The binder, a nanobody, covered a largely helical surface of holo-acyl carrier protein synthase from Malacoplasma penetrans. That surface combined exposed aromatic side chains, a short loop and a stretch rich in lysine and arginine. All structures and binding effects here were computed predictions, not measurements.

Target sequence: MNYKMEKTINKPNFNIGIDVTKIDYFVNKSDKFIKRLLTDNEYNQYLKIDNNLKPRFLASRWALKEATFKAINEFHKIFFINIEFIKNDNNSYTCTTFKNVKVSISYDGNQVFATAIYLN

Starting nanobody: QVQLVESGGRLVQTGGSLRLSCAASGDTDDLSEMGWFRQAPGKEREFVAAILYTMRFTYYADSVAGRFTISRDNAKNTVALQMNSLKPEDTAIYYCAAESSRSGTSGKVYWGQGTQVTVSS

Backbone model:
Amino acid sequence: MNYKMEKTINKPNFNIGIDVTKIDYFVNKSDKFIKRLLTDNEYNQYLKIDNNLKPRFLASRWALKEATFKAINEFHKIFFINIEFIKNDNNSYTCTTFKNVKVSISYDGNQVFATAIYLN
Amino acid sequence: QVQLVESGGRLVQTGGSLRLSCAASGDTDDLSEMGWFRQAPGKEREFVAAILYTMRFTYYADSVAGRFTISRDNAKNTVALQMNSLKPEDTAIYYCAAESSRSGTSGKVYWGQGTQVTVSS
């Protein structure tokens, strides 16, 4: 390593967010609640999900949005609710709102764990 | 259409407190989130605080967390921002804003005209 280059180390060029959400919280939510939580694209996906999996769908989208919001430190021009995700065929998730955000999700019983990394 | 009207901005001393209010009228059933942004002279408009109509969640910019509290009165369609421990850096025009997650013309944000907050030394 160059001694001169090590005098001033730049801050890390990323931020991280994590969230844990209970699936049972989203059982028996009204359509108005769901429409206020999801973007139009996410709502169209929601309508296609088997009824018994709809609470997990809602919990996953909420956890992803909250983890992403914690990771982004430049939330100057967008409200929380418009952070949008699409589930890919390989079961990964893509944030369509921010190209420089990568996410991952895991499930354990009644819990959804979401992580988000913002890459400057 | 949604109209937003802010009130409560004025001159206060450092360390003081101030309460801003925003009244929403018109087609408010479509709103999913309301909040406050601010713009100081020569700076970009920045997020301050927001409250979701669903989930009952509130969020704050790091610079105001612990000092500002956002709240909503469902009966009056009003959102308030309680501002405590004010600093000169809080001097800005404060704008009320609202957005729907259900917009076919997504990204439409309704803005108020703004209310001036000035914090003196």
């Amino acid at each position: 390593m160059n001694y001169k280059m090590e005098k001033t180390i730049n801050k890390p060029n990323f931020n991280i967010g994590i969230d844990v959400t209970k699936i049972d919280y989203f059982v028996n939510k009204s359509d108005k609640f769901i429409k206020r939580l999801l973007t139009d694209n996410e709502y169209n996906q929601y309508l296609k999900i088997d009824n018994n999996l709809k609470p997990r769908f809602l919990a996953s989208r909420w956890a992803l949005k909250e983890a992403t919001f914690k990771a982004i430190n430049e939330f100057h021009k967008i409200f929380f609710i418009n952070i949008e995700f699409i589930k890919n065929d390989n079961n990964s998730y893509t944030c369509t709102t921010f190209k420089n955000v990568k996410v991952s999700i895991s499930y354990d019983g009644n819990q959804v764990f979401a992580t988000a990394i913002y890459l400057n | 259409q949604v109209q937003l009207v802010e009130s409560g901005g004025r001159l206060v001393q450092t360390g003081g407190s101030l309460r801003l209010s925003c009244a929403a009228s018109g087609d408010t059933d479509d709103l999913s989130e309301m909040g406050w942004f601010r713009q100081a002279p020569g700076k970009e408009r920045e997020f301050v605080a927001a409250i979701l109509y669903t989930m009952r969640f509130t969020y704050y910019a790091d610079s105001v967390a612990g000092r500002f509290t956002i709240s909503r009165d469902n009966a009056k369609n009003t959102v308030a921002l309680q501002m405590n421990s004010l600093k000169p850096e809080d001097t800005a025009i404060y704008y009320c804003a609202a957005e729907s997650s259900r917009s076919g013309t997504s990204g439409k944000v309704y803005w108020g005209q703004g209310t001036q907050v000035t914090v003196s030394s």

Residues are numbered sequentially along each chain, not by an antibody scheme. Each variant was made from the parent, the best design up to that point, and compared with it.

## Tyr59→Trp

Tyr59→Trp, in the binder's CDR2, was predicted to diminish binding. The tyrosine had rested against the target's Phe69 and Phe80, whereas the variant could not be placed reliably. Tryptophan is also aromatic, but its larger double ring may not have fitted there.

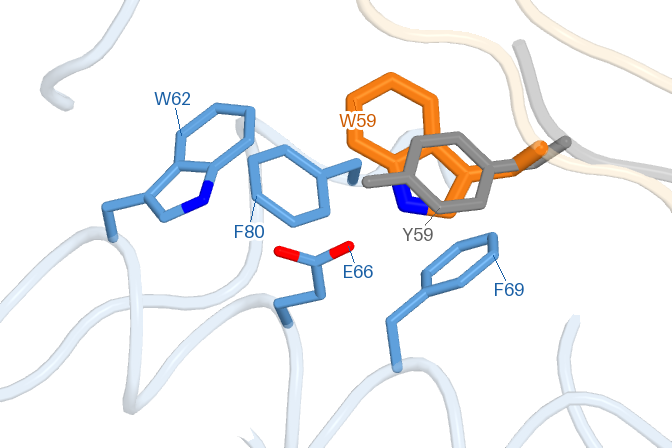
Tyr59→Trp near the target's Phe69 and Phe80, with the old side chain gray, the new one orange and target residues blue. Here and below, any dashes link polar atoms that lie close in one sampled model; the text follows the consensus of the predictions, so the two can differ.

## Ser100→Tyr

In CDR3, Ser100→Tyr came out behind in the prediction. The serine had no consistent contact with the target, and tyrosine only grazed the target's Ile81. The added ring apparently found little surface to bury, though that alone did not explain the decline.

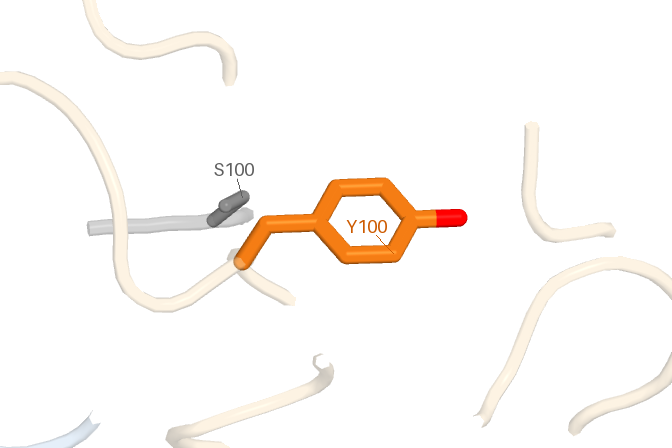
Ser100→Tyr, with no target residue close enough to be drawn.

## Ser101→Gly

With Ser101→Gly, the nanobody was predicted to bind worse. This CDR3 serine had hydrogen-bonded to the backbone of the target's Lys35, and without it no dependable binding arrangement emerged. Glycine lacks the hydroxyl and loosens a loop, either of which could have mattered.

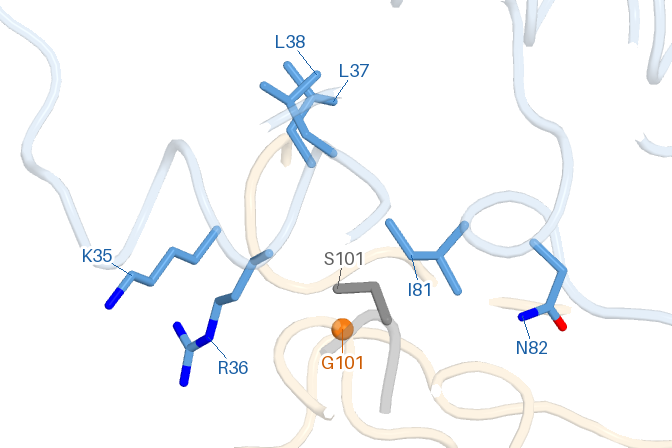
Ser101→Gly beside the target's Lys35, Leu38 and Ile81.

## Phe57→Tyr

The CDR2 change Phe57→Tyr was predicted to be neutral, and the parent was retained. Both rings lay against the target's Trp62 and Glu66, and tyrosine added a hydrogen bond to Glu66. That bond may have only repaid the cost of taking the polar groups out of water.

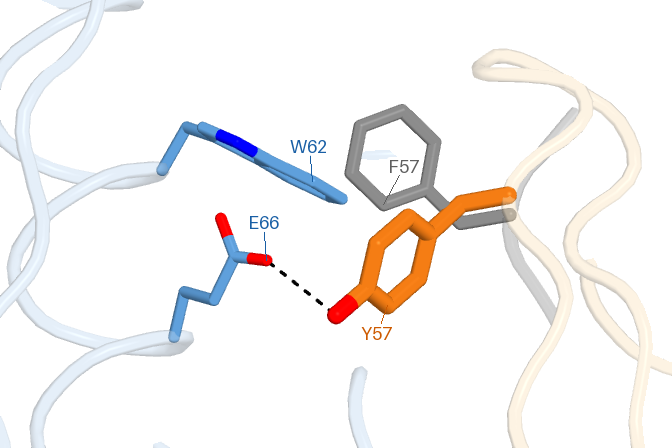
Phe57→Tyr with the target's Trp62 and Glu66.

## Met55→Tyr

Met55→Tyr was predicted to be strongly deleterious. The CDR2 methionine had nestled among the target's Tyr25, Phe26, Phe33, Leu37 and Trp62, but the tyrosine variant yielded no trustworthy complex. A flexible, nonpolar chain can follow the contours of such a pocket, which a rigid ring with a polar tip probably could not.

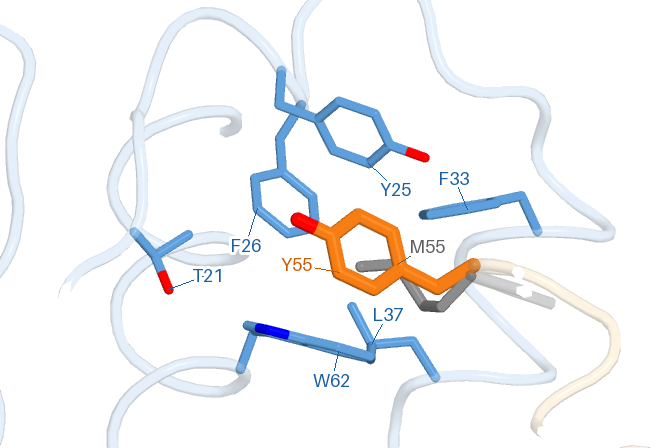
Met55→Tyr among the target's Tyr25, Phe26, Phe33, Leu37 and Trp62.

## Ser103→Phe

The prediction put Ser103→Phe, in CDR3, behind the parent. Serine had only brushed the target's Asp40, and with phenylalanine the binder's position became uncertain. A large hydrophobic ring was plausibly a poor neighbor for this charged edge of the site.

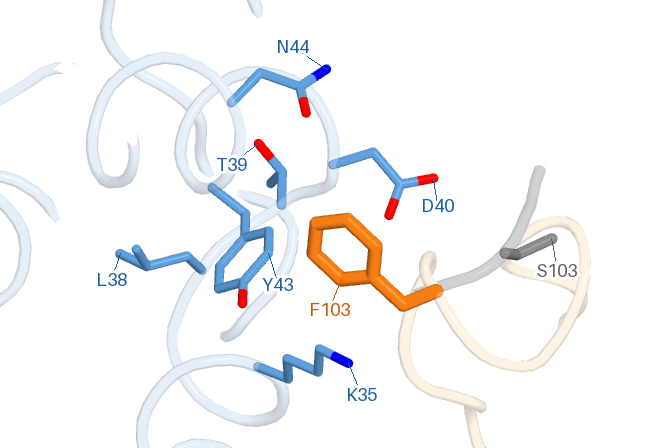
Ser103→Phe, laid onto the parent's pose, near the target's Thr39, Asp40 and Tyr43.

## Arg102→Pro

Binding was predicted to diminish with Arg102→Pro. The CDR3 arginine had lain along the target's Lys35, Asp40 and Tyr43, forming a salt bridge with Asp40. The proline variant had no well-defined placement, perhaps because it gave up both reach and charge while constraining the backbone.

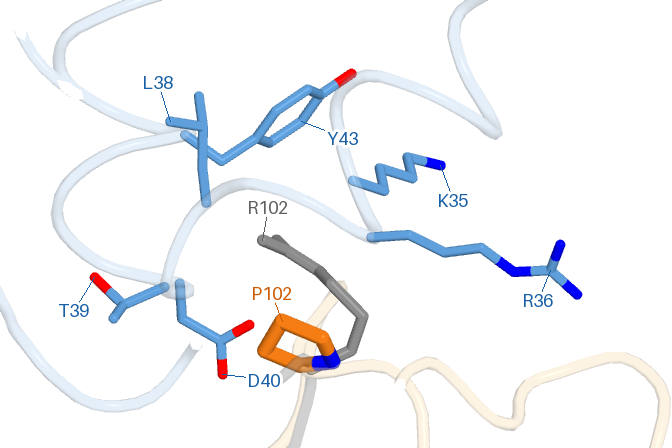
Arg102→Pro near the target's Lys35, Asp40 and Tyr43.

## Arg102→Tyr

Arg102→Tyr, at the same CDR3 position, was predicted to be deleterious. Tyrosine offered bulk without proline's backbone constraint, yet it too left the complex unresolved. Together, these variants suggested that arginine's long, positively charged side chain suited the area around the target's Asp40.

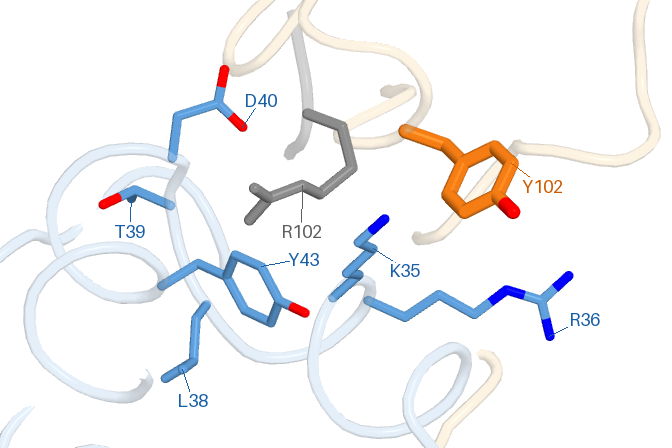
Arg102→Tyr beside the target's Lys35, Asp40 and Tyr43.

## Val109→Ile

Val109→Ile, in CDR3, was predicted to boost binding, and this variant became the parent. Neither side chain held a consistent contact with the target, although the binder's Phe57 now reached the target's Phe69. The extra methylene may have helped settle the loop, but the contacts gave no direct explanation.

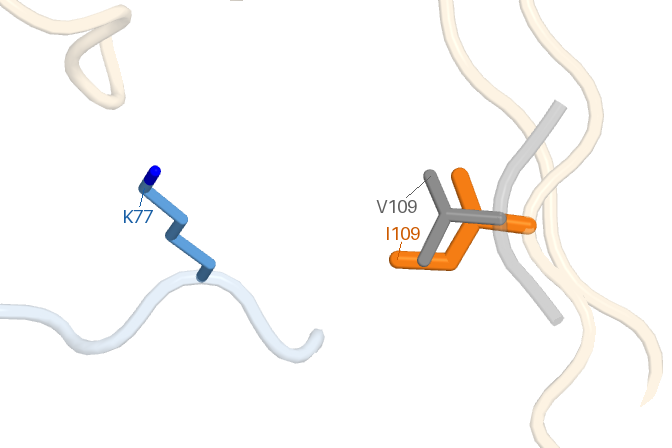
Val109→Ile with the target's Lys77.

## Glu33→Gln

The variant carrying Glu33→Gln in CDR1 was predicted to bind worse. Glutamate had lain against the target's Phe79, Phe80 and Ile81 and hydrogen-bonded to the backbone of Phe80 and Ile81. Glutamine still touched Phe79 and Ile81 but lost those bonds, probably because an amide accepts hydrogen bonds less well than a carboxylate.

Nearby, the binder's Asp29 lost a salt bridge to the target's Lys32, and the binder's Ser32 lost its bond to the target's Arg36 backbone and its contact with Ile81. New contacts from the binder's Phe47, Leu52 and Arg102 did not compensate.

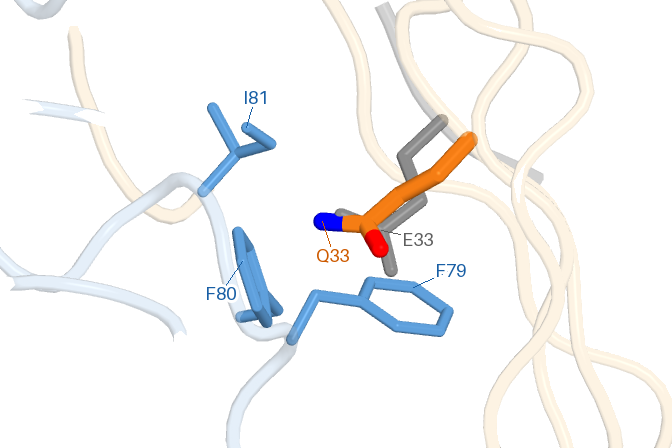
Glu33→Gln against the target's Phe79, Phe80 and Ile81.

## Gly35→Glu

Gly35→Glu came out far behind in the prediction. This CDR1 glycine had sat just within reach of the target's Phe79, and with glutamate no credible complex formed. Glycine likely mattered for the room it left, which glutamate would fill with a charge next to a nonpolar ring.

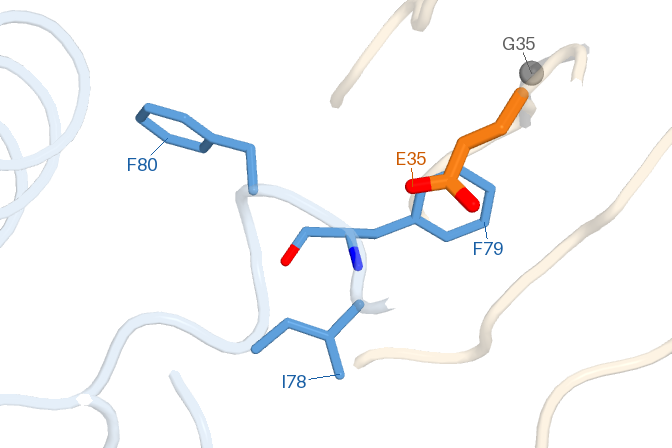
Gly35→Glu, laid onto the parent's pose, by the target's Ile78, Phe79 and Phe80.

## Tyr59→Ile

In CDR2, Tyr59→Ile was predicted to diminish binding sharply. In this parent, tyrosine both contacted the target's Phe69 and Phe80 and hydrogen-bonded to the Phe80 backbone. The isoleucine variant could not be positioned with confidence. As with tryptophan, hydrophobicity seemed no substitute for tyrosine's shape and hydroxyl.

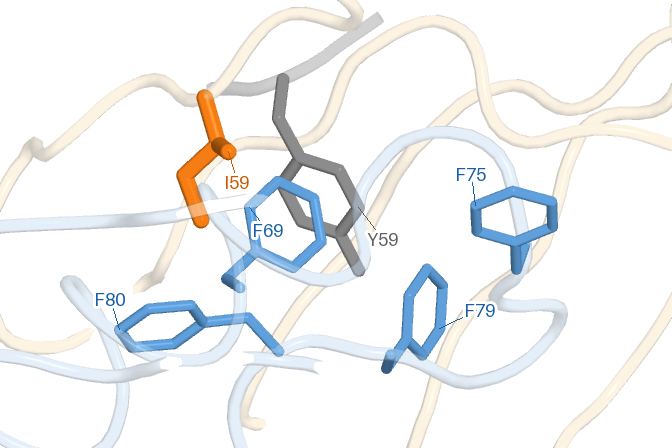
Tyr59→Ile near the target's Phe69, Phe75 and Phe80.

## Ser32→Asn

Ser32→Asn, in CDR1, was predicted to be deleterious. Asparagine preserved serine's contact with the target's Arg36 and the hydrogen bond to its backbone, but no longer touched Ile81. The binder's Asp29, Tyr53 and Phe57 also let go of the target's Lys32, Arg36 and Phe69, respectively, while its Phe47 gained Phe69 and its Leu52 gained Ile81. The larger side chain may have nudged the binder into a poorer fit.

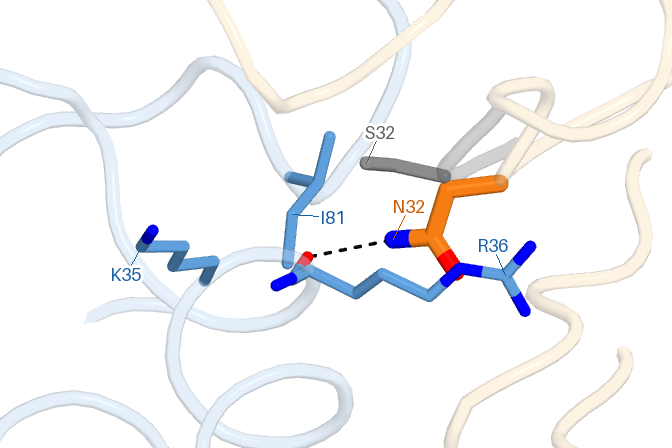
Ser32→Asn with the target's Lys35, Arg36 and Ile81.

## Ala50→Leu

The nanobody was predicted to bind much worse with Ala50→Leu. The CDR2 alanine's methyl group had rested on the target's Phe79, whereas leucine left the model without a reliable binding mode. Like the binder's Gly35, this position seemed to need a small residue to make room for that ring.

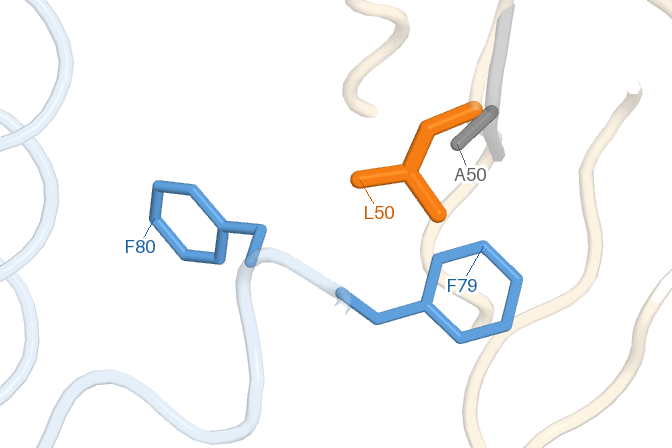
Ala50→Leu, laid onto the parent's pose, beside the target's Phe79 and Phe80.

## Glu99→Ala

Glu99→Ala, in CDR3, came out ahead in the prediction and was carried forward alongside Ile109. Alanine kept the contact with the target's Phe79 but gave up glutamate's hydrogen bond to Asn82, and the binder's Phe57 slipped away from the target's Phe69. The lost contacts did not explain the gain. Possibly, burying a carboxylate beside Phe79 had cost more than its hydrogen bond returned.

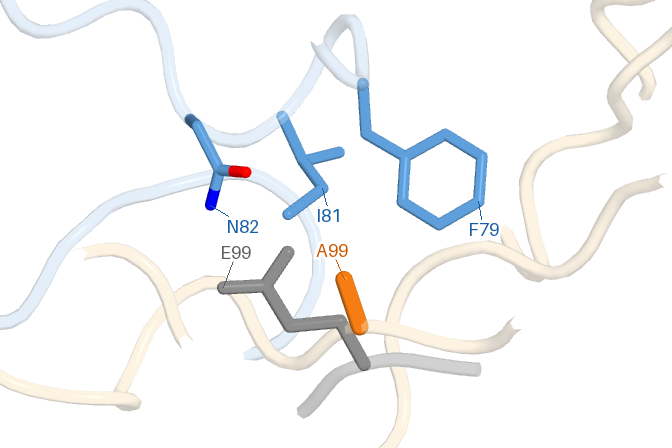
Glu99→Ala near the target's Phe79, Ile81 and Asn82.

## Tyr59→Ser

Tyr59→Ser was predicted to diminish binding. At this CDR2 position, serine still touched the target's Phe69 but lost both the contact with Phe80 and the bond to its backbone. Taken with tryptophan and isoleucine, it suggested that the site favored a ring of tyrosine's size holding a hydroxyl at the appropriate distance.

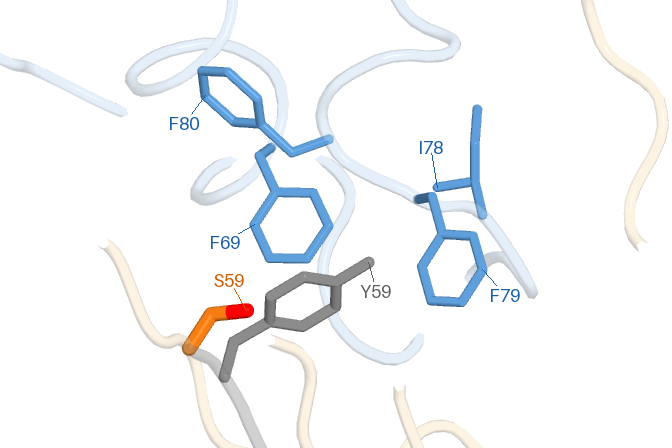
Tyr59→Ser with the target's Phe69, Phe79 and Phe80.

## Thr54→Val

The CDR2 change Thr54→Val was predicted to be beneficial and was kept. Valine lay against the target's Phe33 and Arg36, just as threonine had. Elsewhere, the binder's Phe57 regained the target's Phe69, and the binder's Arg102 picked up the target's Lys35. Exchanging a hydroxyl for a methyl preserved the shape and probably better suited the Phe33 ring and the aliphatic part of Arg36.

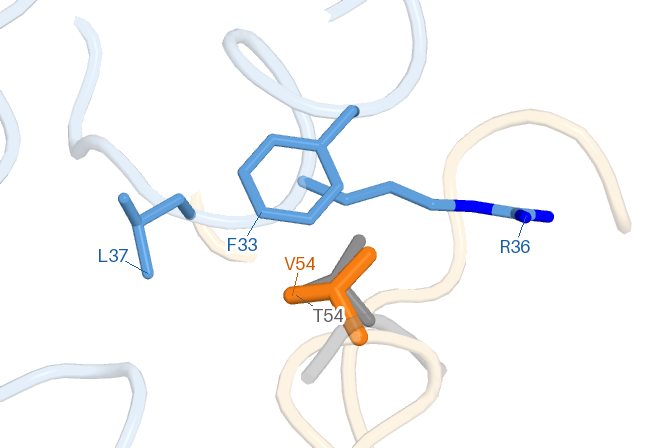
Thr54→Val against the target's Phe33, Arg36 and Leu37.

## The final design

The best design carried Thr54→Val/Glu99→Ala/Val109→Ile. It was predicted to bind far better than the starting nanobody, with a confidently modeled interface in which the binder's Ile109 now also touched the target's Phe79.

Final nanobody: QVQLVESGGRLVQTGGSLRLSCAASGDTDDLSEMGWFRQAPGKEREFVAAILYVMRFTYYADSVAGRFTISRDNAKNTVALQMNSLKPEDTAIYYCAAASSRSGTSGKIYWGQGTQVTVSS

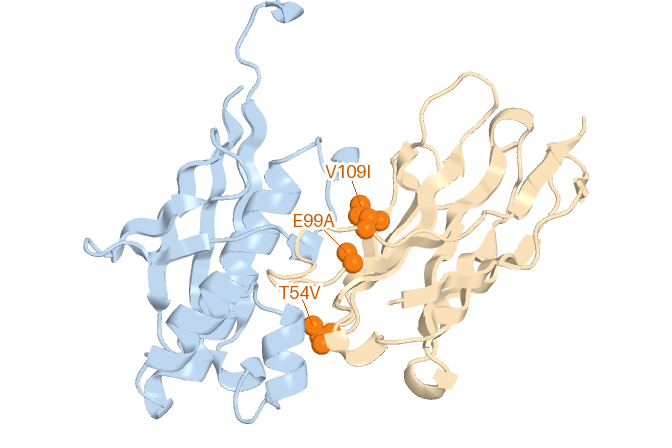
The whole final complex, with the target pale blue, the binder pale orange and the side chains that differ from the start as orange spheres.

## What this target wants from a binder

The predictions favored a close, nonpolar fit around the target's Phe79. The binder supplied it with Phe37 and Ile109, small residues at 35, 50 and 97, and alanine in preference to glutamate at 99. The target's aromatic patch around Phe33 and Trp62 suited flexible Met55 and nonpolar Val54, with either phenylalanine or tyrosine at binder position 57.

Among polar contacts, the predictions favored those to the target's backbone: from the binder's Glu33 to Phe80 and Ile81, from Tyr59 to Phe80, from Ser32 to Arg36, and from Ser101 to Lys35 and Leu38. Arginine was preferred at binder position 102, although its salt bridge to the target's Asp40 was not seen in the final model. Added or retained side-chain hydrogen bonds to the target's Glu66 and Asn82 brought no predicted advantage.

The changes to avoid, by these predictions, were above all bulk or charge at binder position 35, bulk at 50, a rigid ring at 55 and replacing Tyr59. Aromatic residues at 100, 102 and 103 were also disfavored, as were even the modest CDR1 changes Ser32→Asn and Glu33→Gln.